The target was the non-canonical purine NTP pyrophosphatase from Bacteria candidate phyla.

Target sequence: MATLPVFITGNKDKADYLSRQLGIALEHQKVELDEIQETDPERLLEHKLQQAYAVVGGPVLVEDVSLSFDALNGLPGPYIKWFIDQAGAEACCRMLDGFTSRKAEAICTFGYYDGESFRYFQSRAKGTIAEHPRGENGFGWDKIFVNDGYEITRAEMDQATNELTYAEVMKPFREVRDYLNSLA

Starting minibinder sequence: MKKLIISMYVDFGDGDTAWITKEFESIEDFKEYLEDIKEEGNAYISSVNADADEEIQRQVYEAHEKFMEEME

Computed backbone of the complex, before any changes:
């Protein structure tokens, strides 16, 4: 049996959540990872995966979540958390005021590395950036991202709608699960 | 055995968020979980929903409100 990867997170709830979504029990470990100056999720994750592998000494799994604005040629991308933390959600909405497009993508990428080869699994959820933050059930950019097919932000969604869109378009859980099961 | 099942919308502290569902042995167990999160200082819970009778649900909401006030 091939060894399952260690999921790189310091958050037990996130580790438990991921294991439940995959139907596969993964060990988890906190590792301090560098965020290199790169907007391509796979190139950014390649660096993180190599760091994680060196610390763990075995197969690793790392997740990257980003929000890319079409009018800004994919920025802020992987740096969306920094923008939200430093400038706030309202400022992120206002970044698009001078443009004709508010189109965006929420991008979740998982990376796997076993010391020999890299594997990547990605979901790209299309949507738009609201003109101002809205909603009470959310944090950060939840309040500004409107999934295609909806008129409300993710933070305005009830639990059922949030979970449905999460499973269908926001996360590549099926692809990750299929690959990890193939290692058995 | 009377497990308390609570759904929570959480911030994992890395910019990722989700609805999670957890089982607790009691309301006291849930309160201990909230204290553990508060000590770590990085996880937030914006909403809770308990699958329980009205009195237990009230206690869950009350504990969550106190947690939110203390995280201020």
């Amino acid at each position: 049996m091939a060894t399952l990867p260690v999921f790189i997170t310091g958050n037990k709830d996130k580790a438990d959540y991921l294991s439940r979504q995959l139907g596969i029990a993964l060990e988890h470990q906190k590792v301090e990872l560098d965020e290199i100056q790169e907007t391509d999720p796979e190139r950014l994750l390649e660096h993180k995966l190599q760091q994680a592998y060196a610390v763990v000494g075995g197969p690793v799994l790392v997740e990257d979540v980003s929000l890319s604005f079409d009018a800004l040629n994919g920025l802020p991308g992987p740096y969306i958390k920094w923008f939200i933390d430093q400038a706030g959600a309202e400022a992120c909405c206002r970044m698009l005021d001078g443009f004709t497009s508010r189109k965006a993508e929420a991008i979740c990428t998982f990376g796997y590395y076993d010391g020999e080869s890299f594997r990547y699994f990605q979901s790209r959820a299309k949507g738009t950036i609201a003109e101002h933050p809205r909603g009470e059930n959310g944090f950060g950019w939840d309040k500004i991202f409107v999934n295609d097919g909806y008129e409300i932000t993710r933070a305005e969604m009830d639990q059922a709608t949030n979970e449905l869109t999460y499973a269908e378009v926001m996360k590549p859980f099926r692809e990750v699960r299929d690959y990890l099961n193939s290692l058995a | 055995m009377k497990k308390l099942i609570i759904s929570m919308y959480v911030d994992f502290g890395d910019g990722d968020t989700a609805w999670i569902t957890k089982e607790f042995e009691s309301i006291e167990d849930f309160k201990e979980y909230l204290e553990d999160i508060k000590e770590e200082g990085n996880a937030y819970i914006s909403s809770v929903n308990a699958d329980a009778d009205e009195e237990i649900q009230r206690q869950v909401y009350e504990a969550h409100e106190k947690f939110m006030e203390e995280m201020e």

Nothing was measured experimentally; all structures and outcomes below are computational predictions.

## Round 1

The D11F, D14G, K22L variant showed poorer predicted binding and was dropped. Binder D14 and K22 had formed salt bridges with target K14 and D13, respectively, and their neutral replacements could keep neither. Binder F11 lay against target F139, as the aspartate had. Lost charge pairing was a plausible cause, though the edits were not separated.

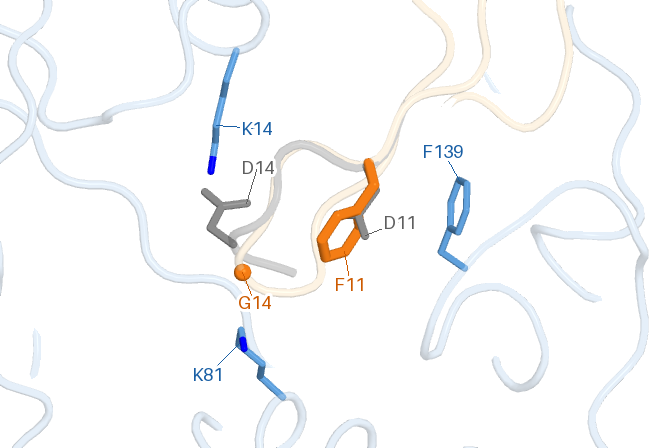
Binder edits D14G and D11F, with old side chains in gray, new ones in orange, and target K14, K81 and F139 in blue. Only one of the repeated predictions is pictured each time, with dashes for its possible hydrogen bonds; the text counts only contacts that most of the models share.

## Round 2

In the D16E, K22R variant, predicted recognition of the target was poorer than in the parent sequence. Binder R22 still paired with target D13. The longer E16 kept the salt bridge to target K171 and reached V65, but lost the bridge to K14 and the hydrogen bond to Y166. Conserving charge was apparently not enough.

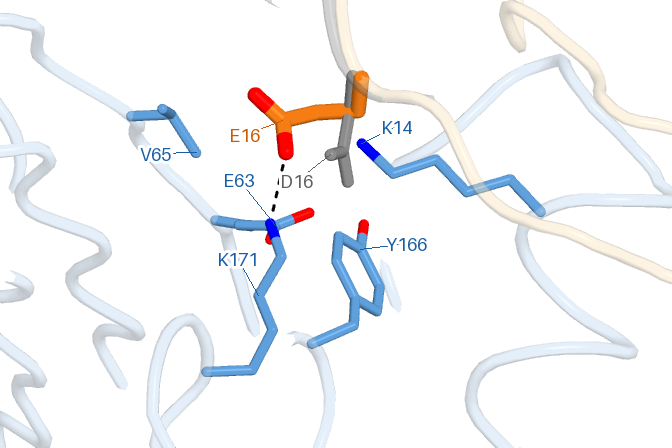
Binder edit D16E with target K14, E63, V65, Y166 and K171.

## Round 3

The modeled complex suggested that A18P loosened binding relative to the parent sequence. Proline still touched target Y17 and Y166, but binder D16 lost target K14 and binder Y9 lost target F139. Proline lacks a backbone NH and restricts the chain, so it may have distorted the binder's second strand.

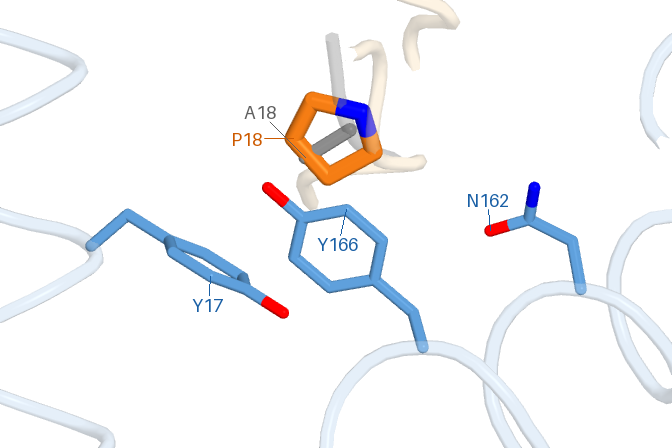
Binder edit A18P with target Y17, N162 and Y166.

## Round 4

Where I6V, M68K and E72Q were made, predicted affinity was essentially preserved. These positions, in the binder's first strand, second helix and tail, had no steady target contact before or after. The parent sequence was retained.

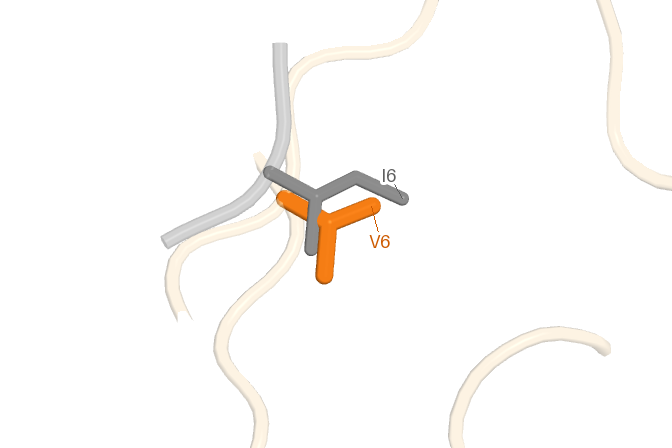
Binder edit I6V, with no target residue near enough to draw.

## Round 5

The G13A, W19M variant showed much poorer predicted binding. In the binder's second strand, W19 had rested against target Q159, N162 and E163, and methionine no longer reached N162. Binder loop position 13 only grazed target K81 either way, but neighboring F12 lost its backbone hydrogen bond to target N11. Losing the broad indole ring, the flexible glycine, or both could have been responsible.

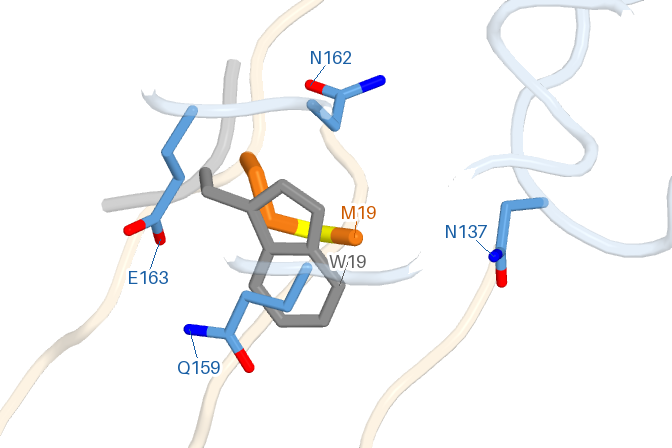
Binder edit W19M with target N137, Q159, N162 and E163.

## Round 6

With D11N, F12M and I20M, modeled recognition fell below that of the parent sequence. Binder N11 stayed against target F139, and binder M20 against target D13 and Y17. Binder M12 kept the backbone hydrogen bond to target N11 but lost the packing there. These modest changes did not clearly explain the result.

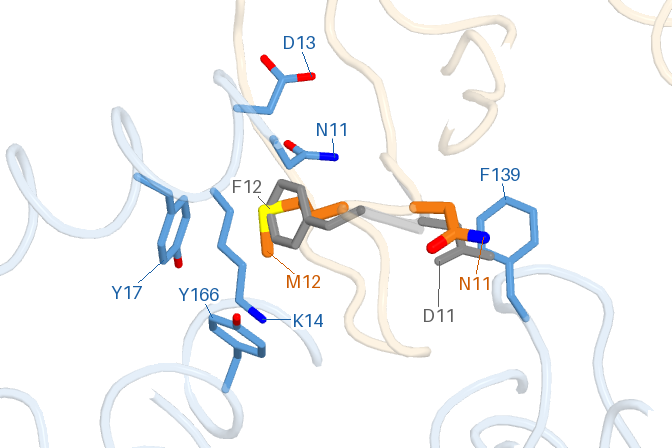
Binder edits F12M and D11N with target N11, D13, K14, Y17 and F139.

## Round 7

The model suggested that D11L with K22D loosened binding. Binder L11 maintained contact with target F139. The charge reversal at binder position 22 removed the salt bridge to target D13 and left only a glancing contact with target R20, while binder F12 lost its hydrogen bond to target N11 and its contact with Y17. As in round 1, giving up a positive partner for target D13 may have contributed.

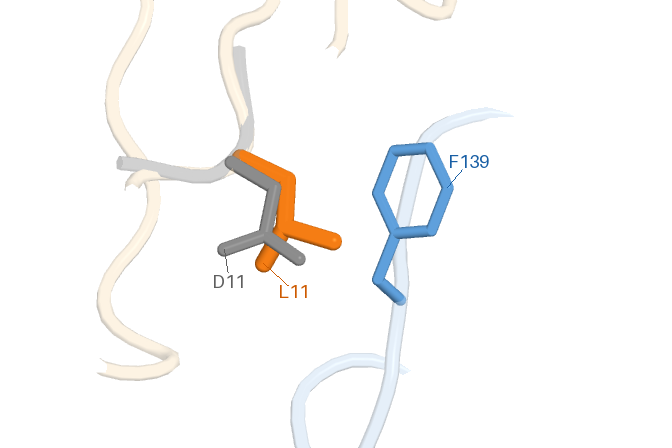
Binder edit D11L with target F139.

## Round 8

Where F12A, A18R and Y33F were made, predicted affinity fell sharply. In the parent sequence, F12 lay among target N11, D13, K14 and Y17, A18 sat against target Y17 and Y166, and Y33 hydrogen-bonded to target D13. The variant could not be placed reliably on the target, so its contacts could not be read.

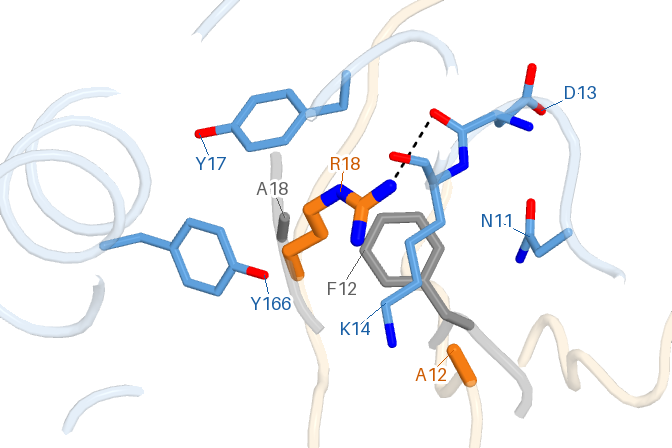
Binder edits F12A and A18R with target N11, D13, K14, Y17 and Y166.

## Round 9

The V10T, D11A, D16H variant showed poorer computed binding. In the first strand, binder T10 and A11 met target F139 much as their predecessors had. Binder H16 gained a hydrogen bond to target E63 but gave up the one to Y166, along with the salt bridges to K14 and K171. That trade may have been unfavorable, although it was not tested alone.

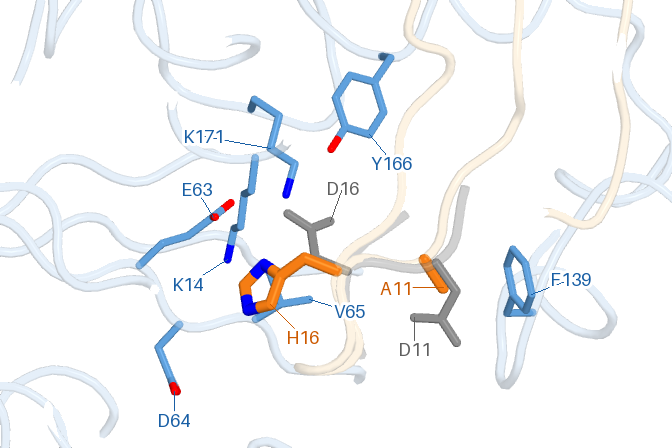
Binder edits D16H and D11A with target K14, E63, V65, F139, Y166 and K171.

## Round 10

In the D16R variant, predicted recognition was far poorer than in the parent sequence, which was still the starting design. Arginine formed a salt bridge with target E63, but lost the aspartate's links to target K14, K171 and Y166 and brought positive charge close to K14. A long cationic side chain seemed badly suited to a site lined by lysines, even with an acid available to pair with.

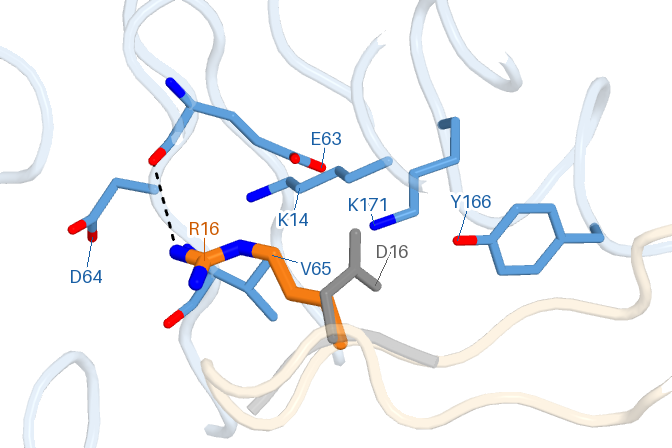
Binder edit D16R with target K14, E63, D64, V65, Y166 and K171.

## Round 11

The modeled complex suggested that Y44Q tightened binding, and the edit was carried forward. In the binder's third strand, glutamine lay against target F139 as tyrosine had. Binder S46 gained a hydrogen bond to target N137, and binder K22 added packing against target D13. The slimmer polar side chain may have let the strand settle better along the target loop bearing F139.

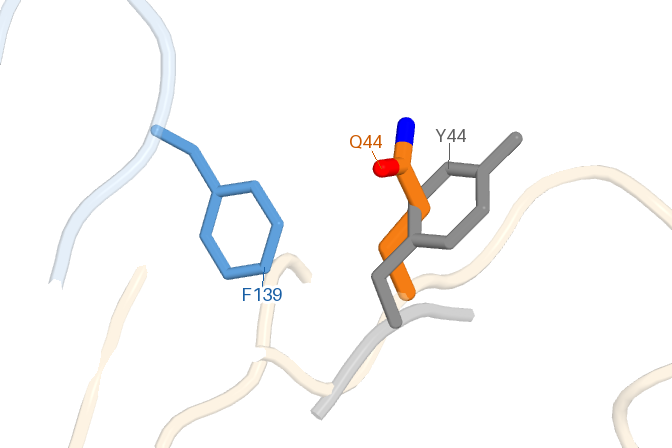
Binder edit Y44Q with target F139.

## Round 12

Where A18P, I45V and F67H were made, predicted affinity slipped, and the edits were dropped. Binder position 45 still only brushed target F139, and position 67 remained without a steady contact. Binder P18 touched target Y17 as well as Y166, yet binder Y9 lost packing against target F139 and D142. The resemblance to round 3 again suggested strain from proline.

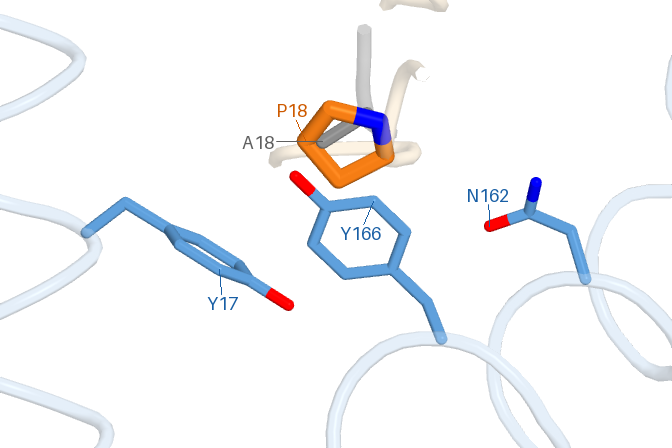
Binder edit A18P with target Y17, N162 and Y166.

## Round 13

The V10R, E40D variant showed better predicted binding and became the parent sequence. Binder V10 had scarcely reached target F139, whereas R10 formed a salt bridge with target D13. In the first helix, binder position 40 went from no steady contact to packing and a backbone hydrogen bond with target N11. Both edits engaged the same stretch of the target, and either could have supplied the gain.

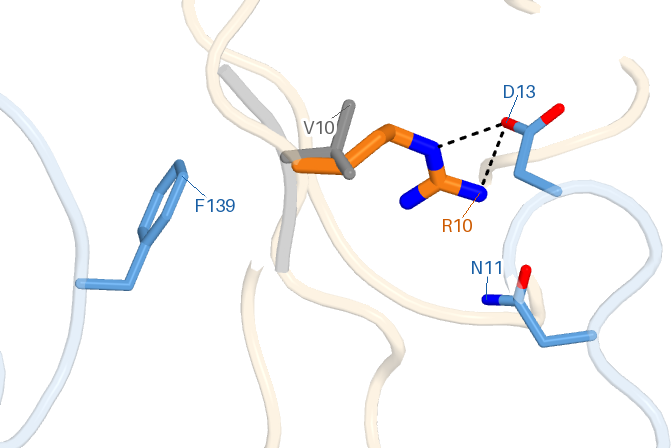
Binder edit V10R with target N11, D13 and F139.

## Round 14

In the Y33F variant, computed recognition was far poorer than in the parent sequence. Binder Y33, in the first helix, had pressed against target D13 and hydrogen-bonded to it; phenylalanine made only marginal contact. Because the edit removed just the hydroxyl, that hydrogen bond appeared to be a key anchor.

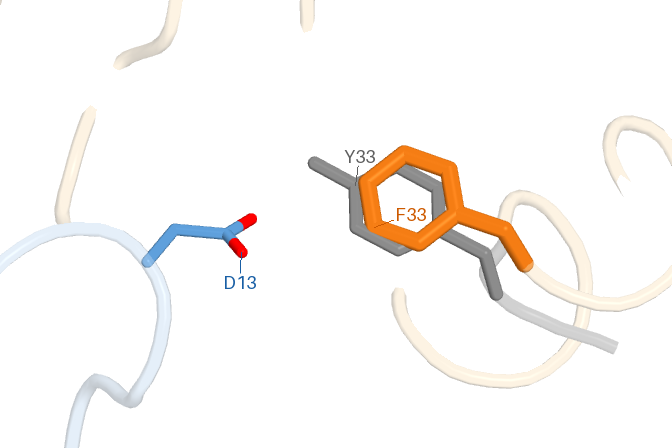
Binder edit Y33F with target D13.

## Round 15

The model suggested that Y9I, F12M and Q44M together left binding about unchanged, so the parent sequence stayed. Binder I9 kept target N137 and G138 but lost F139, D142 and N162. Binder M44 lacked the hydrogen bonds that Q44 by now made to the backbone of target E136 and G138, and the backbone bond from binder position 12 moved from target N11 to K14. New hydrogen bonds from binder D11 to target N11 and binder D14 to target V65 may have compensated.

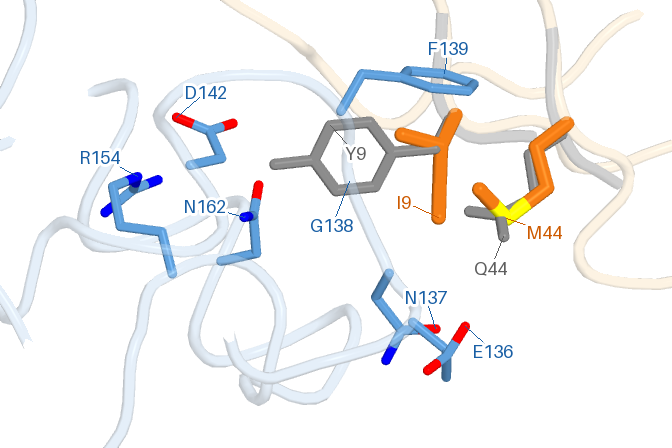
Binder edits Y9I and Q44M with target E136, N137, G138, F139, D142 and N162.

## Round 16

Where G13Q, D14L and W19V were made, predicted affinity dropped steeply. The edits removed the binder's loop glycine near target K81, an acid paired with target K14, and the ring covering target N137, D158, Q159 and N162. No dependable bound arrangement emerged, so the cause stayed uncertain, although round 5 had also changed binder G13 and W19 at a large cost.

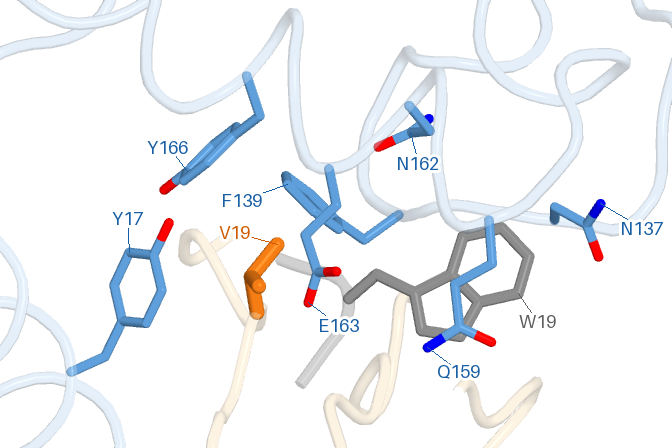
Binder edit W19V with target N137, Q159, N162 and E163 among the residues drawn.

## Round 17

The T17S, D40E, H64N variant showed better predicted binding and was adopted as the parent sequence. Binder S17 kept the hydrogen bond to target D142, without threonine's packing there or its backbone bond to target Y166. The restored binder E40 touched target N11 and now hydrogen-bonded to the backbone of target K12, while position 64 had no steady contact either way. Binder G15 also gained a backbone hydrogen bond to target W141. The loop may have seated better, but no single edit could be credited.

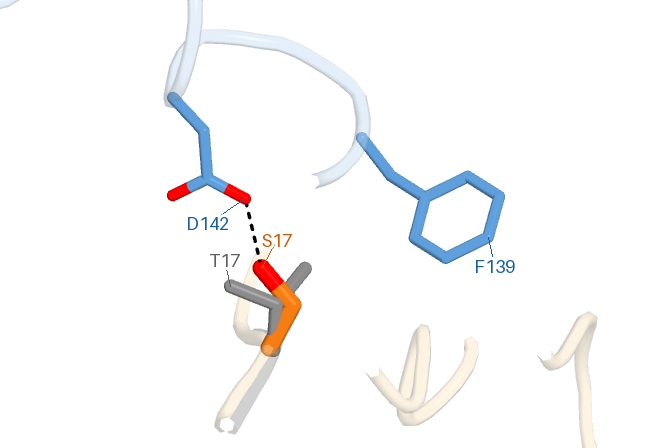
Binder edit T17S with target F139 and D142.

## Round 18

In the D16M variant, predicted recognition was about equal to that of the parent sequence, which was kept. Methionine gave up the salt bridges to target K14 and K171 and nestled against target W141, Y166 and M170. Nonpolar packing, together with relief from the like charge of target E63, may have balanced the loss.

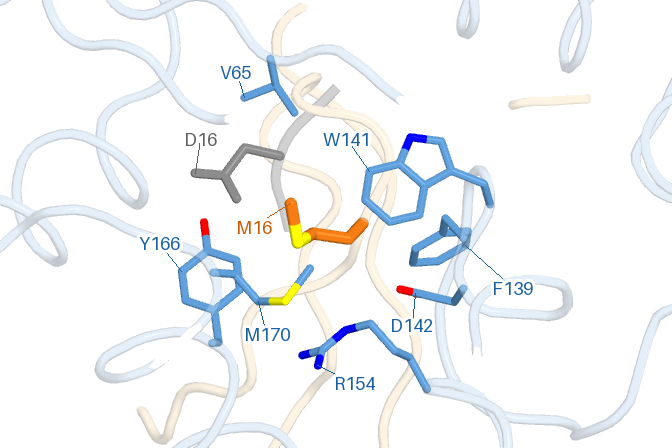
Binder edit D16M, with the old binder laid onto the new pose, beside target V65, W141, Y166 and M170.

## The final design

The best design came from round 17. It differed from the start by V10R, T17S, Y44Q and H64N, and was predicted to bind far better, with a confidently modeled interface.

Final sequence: MKKLIISMYRDFGDGDSAWITKEFESIEDFKEYLEDIKEEGNAQISSVNADADEEIQRQVYEANEKFMEEME

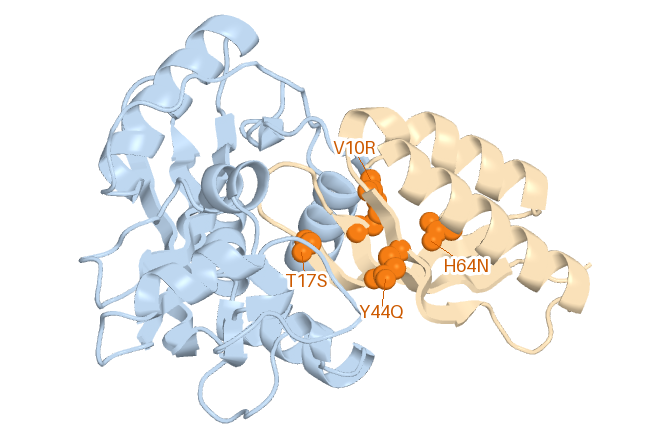
The whole final complex, with the target in pale blue, the binder in pale orange and side chains that differ from the start as orange spheres.

## What the predictions favored

The predictions favored surrounding target D13 with hydrogen-bond donors and positive charge. The hydroxyl of binder Y33 had the clearest support, while the evidence for R10 and K22 came from combined edits. Nearby, binder F12 and I20 supplied nonpolar surface, and E40 reached target N11 and K12.

In the binder's loop, D14 and D16 paired with target K14, and D16 also with target K171. Position 16 was served about equally by aspartate or by methionine, which found nonpolar partners instead. Arginine there was strongly disfavored, and variants carrying glutamate or histidine also fared worse.

Along target E136 to D142, the models preferred glutamine to tyrosine at binder position 44, and the best design had a small hydroxyl side chain at 17. Binder Y9 covered much of this stretch, though one combination replaced it, F12 and Q44 with nonpolar residues at little cost. Binder W19 offered a broad ring to target Q159 and N162; both variants that replaced it along with G13 fared far worse, which argued for keeping both.

Overall, the predictions favored keeping alanine at binder position 18 and avoiding proline there, arginine at 16, loss of the positive charge at 22 and removal of the hydroxyl at 33.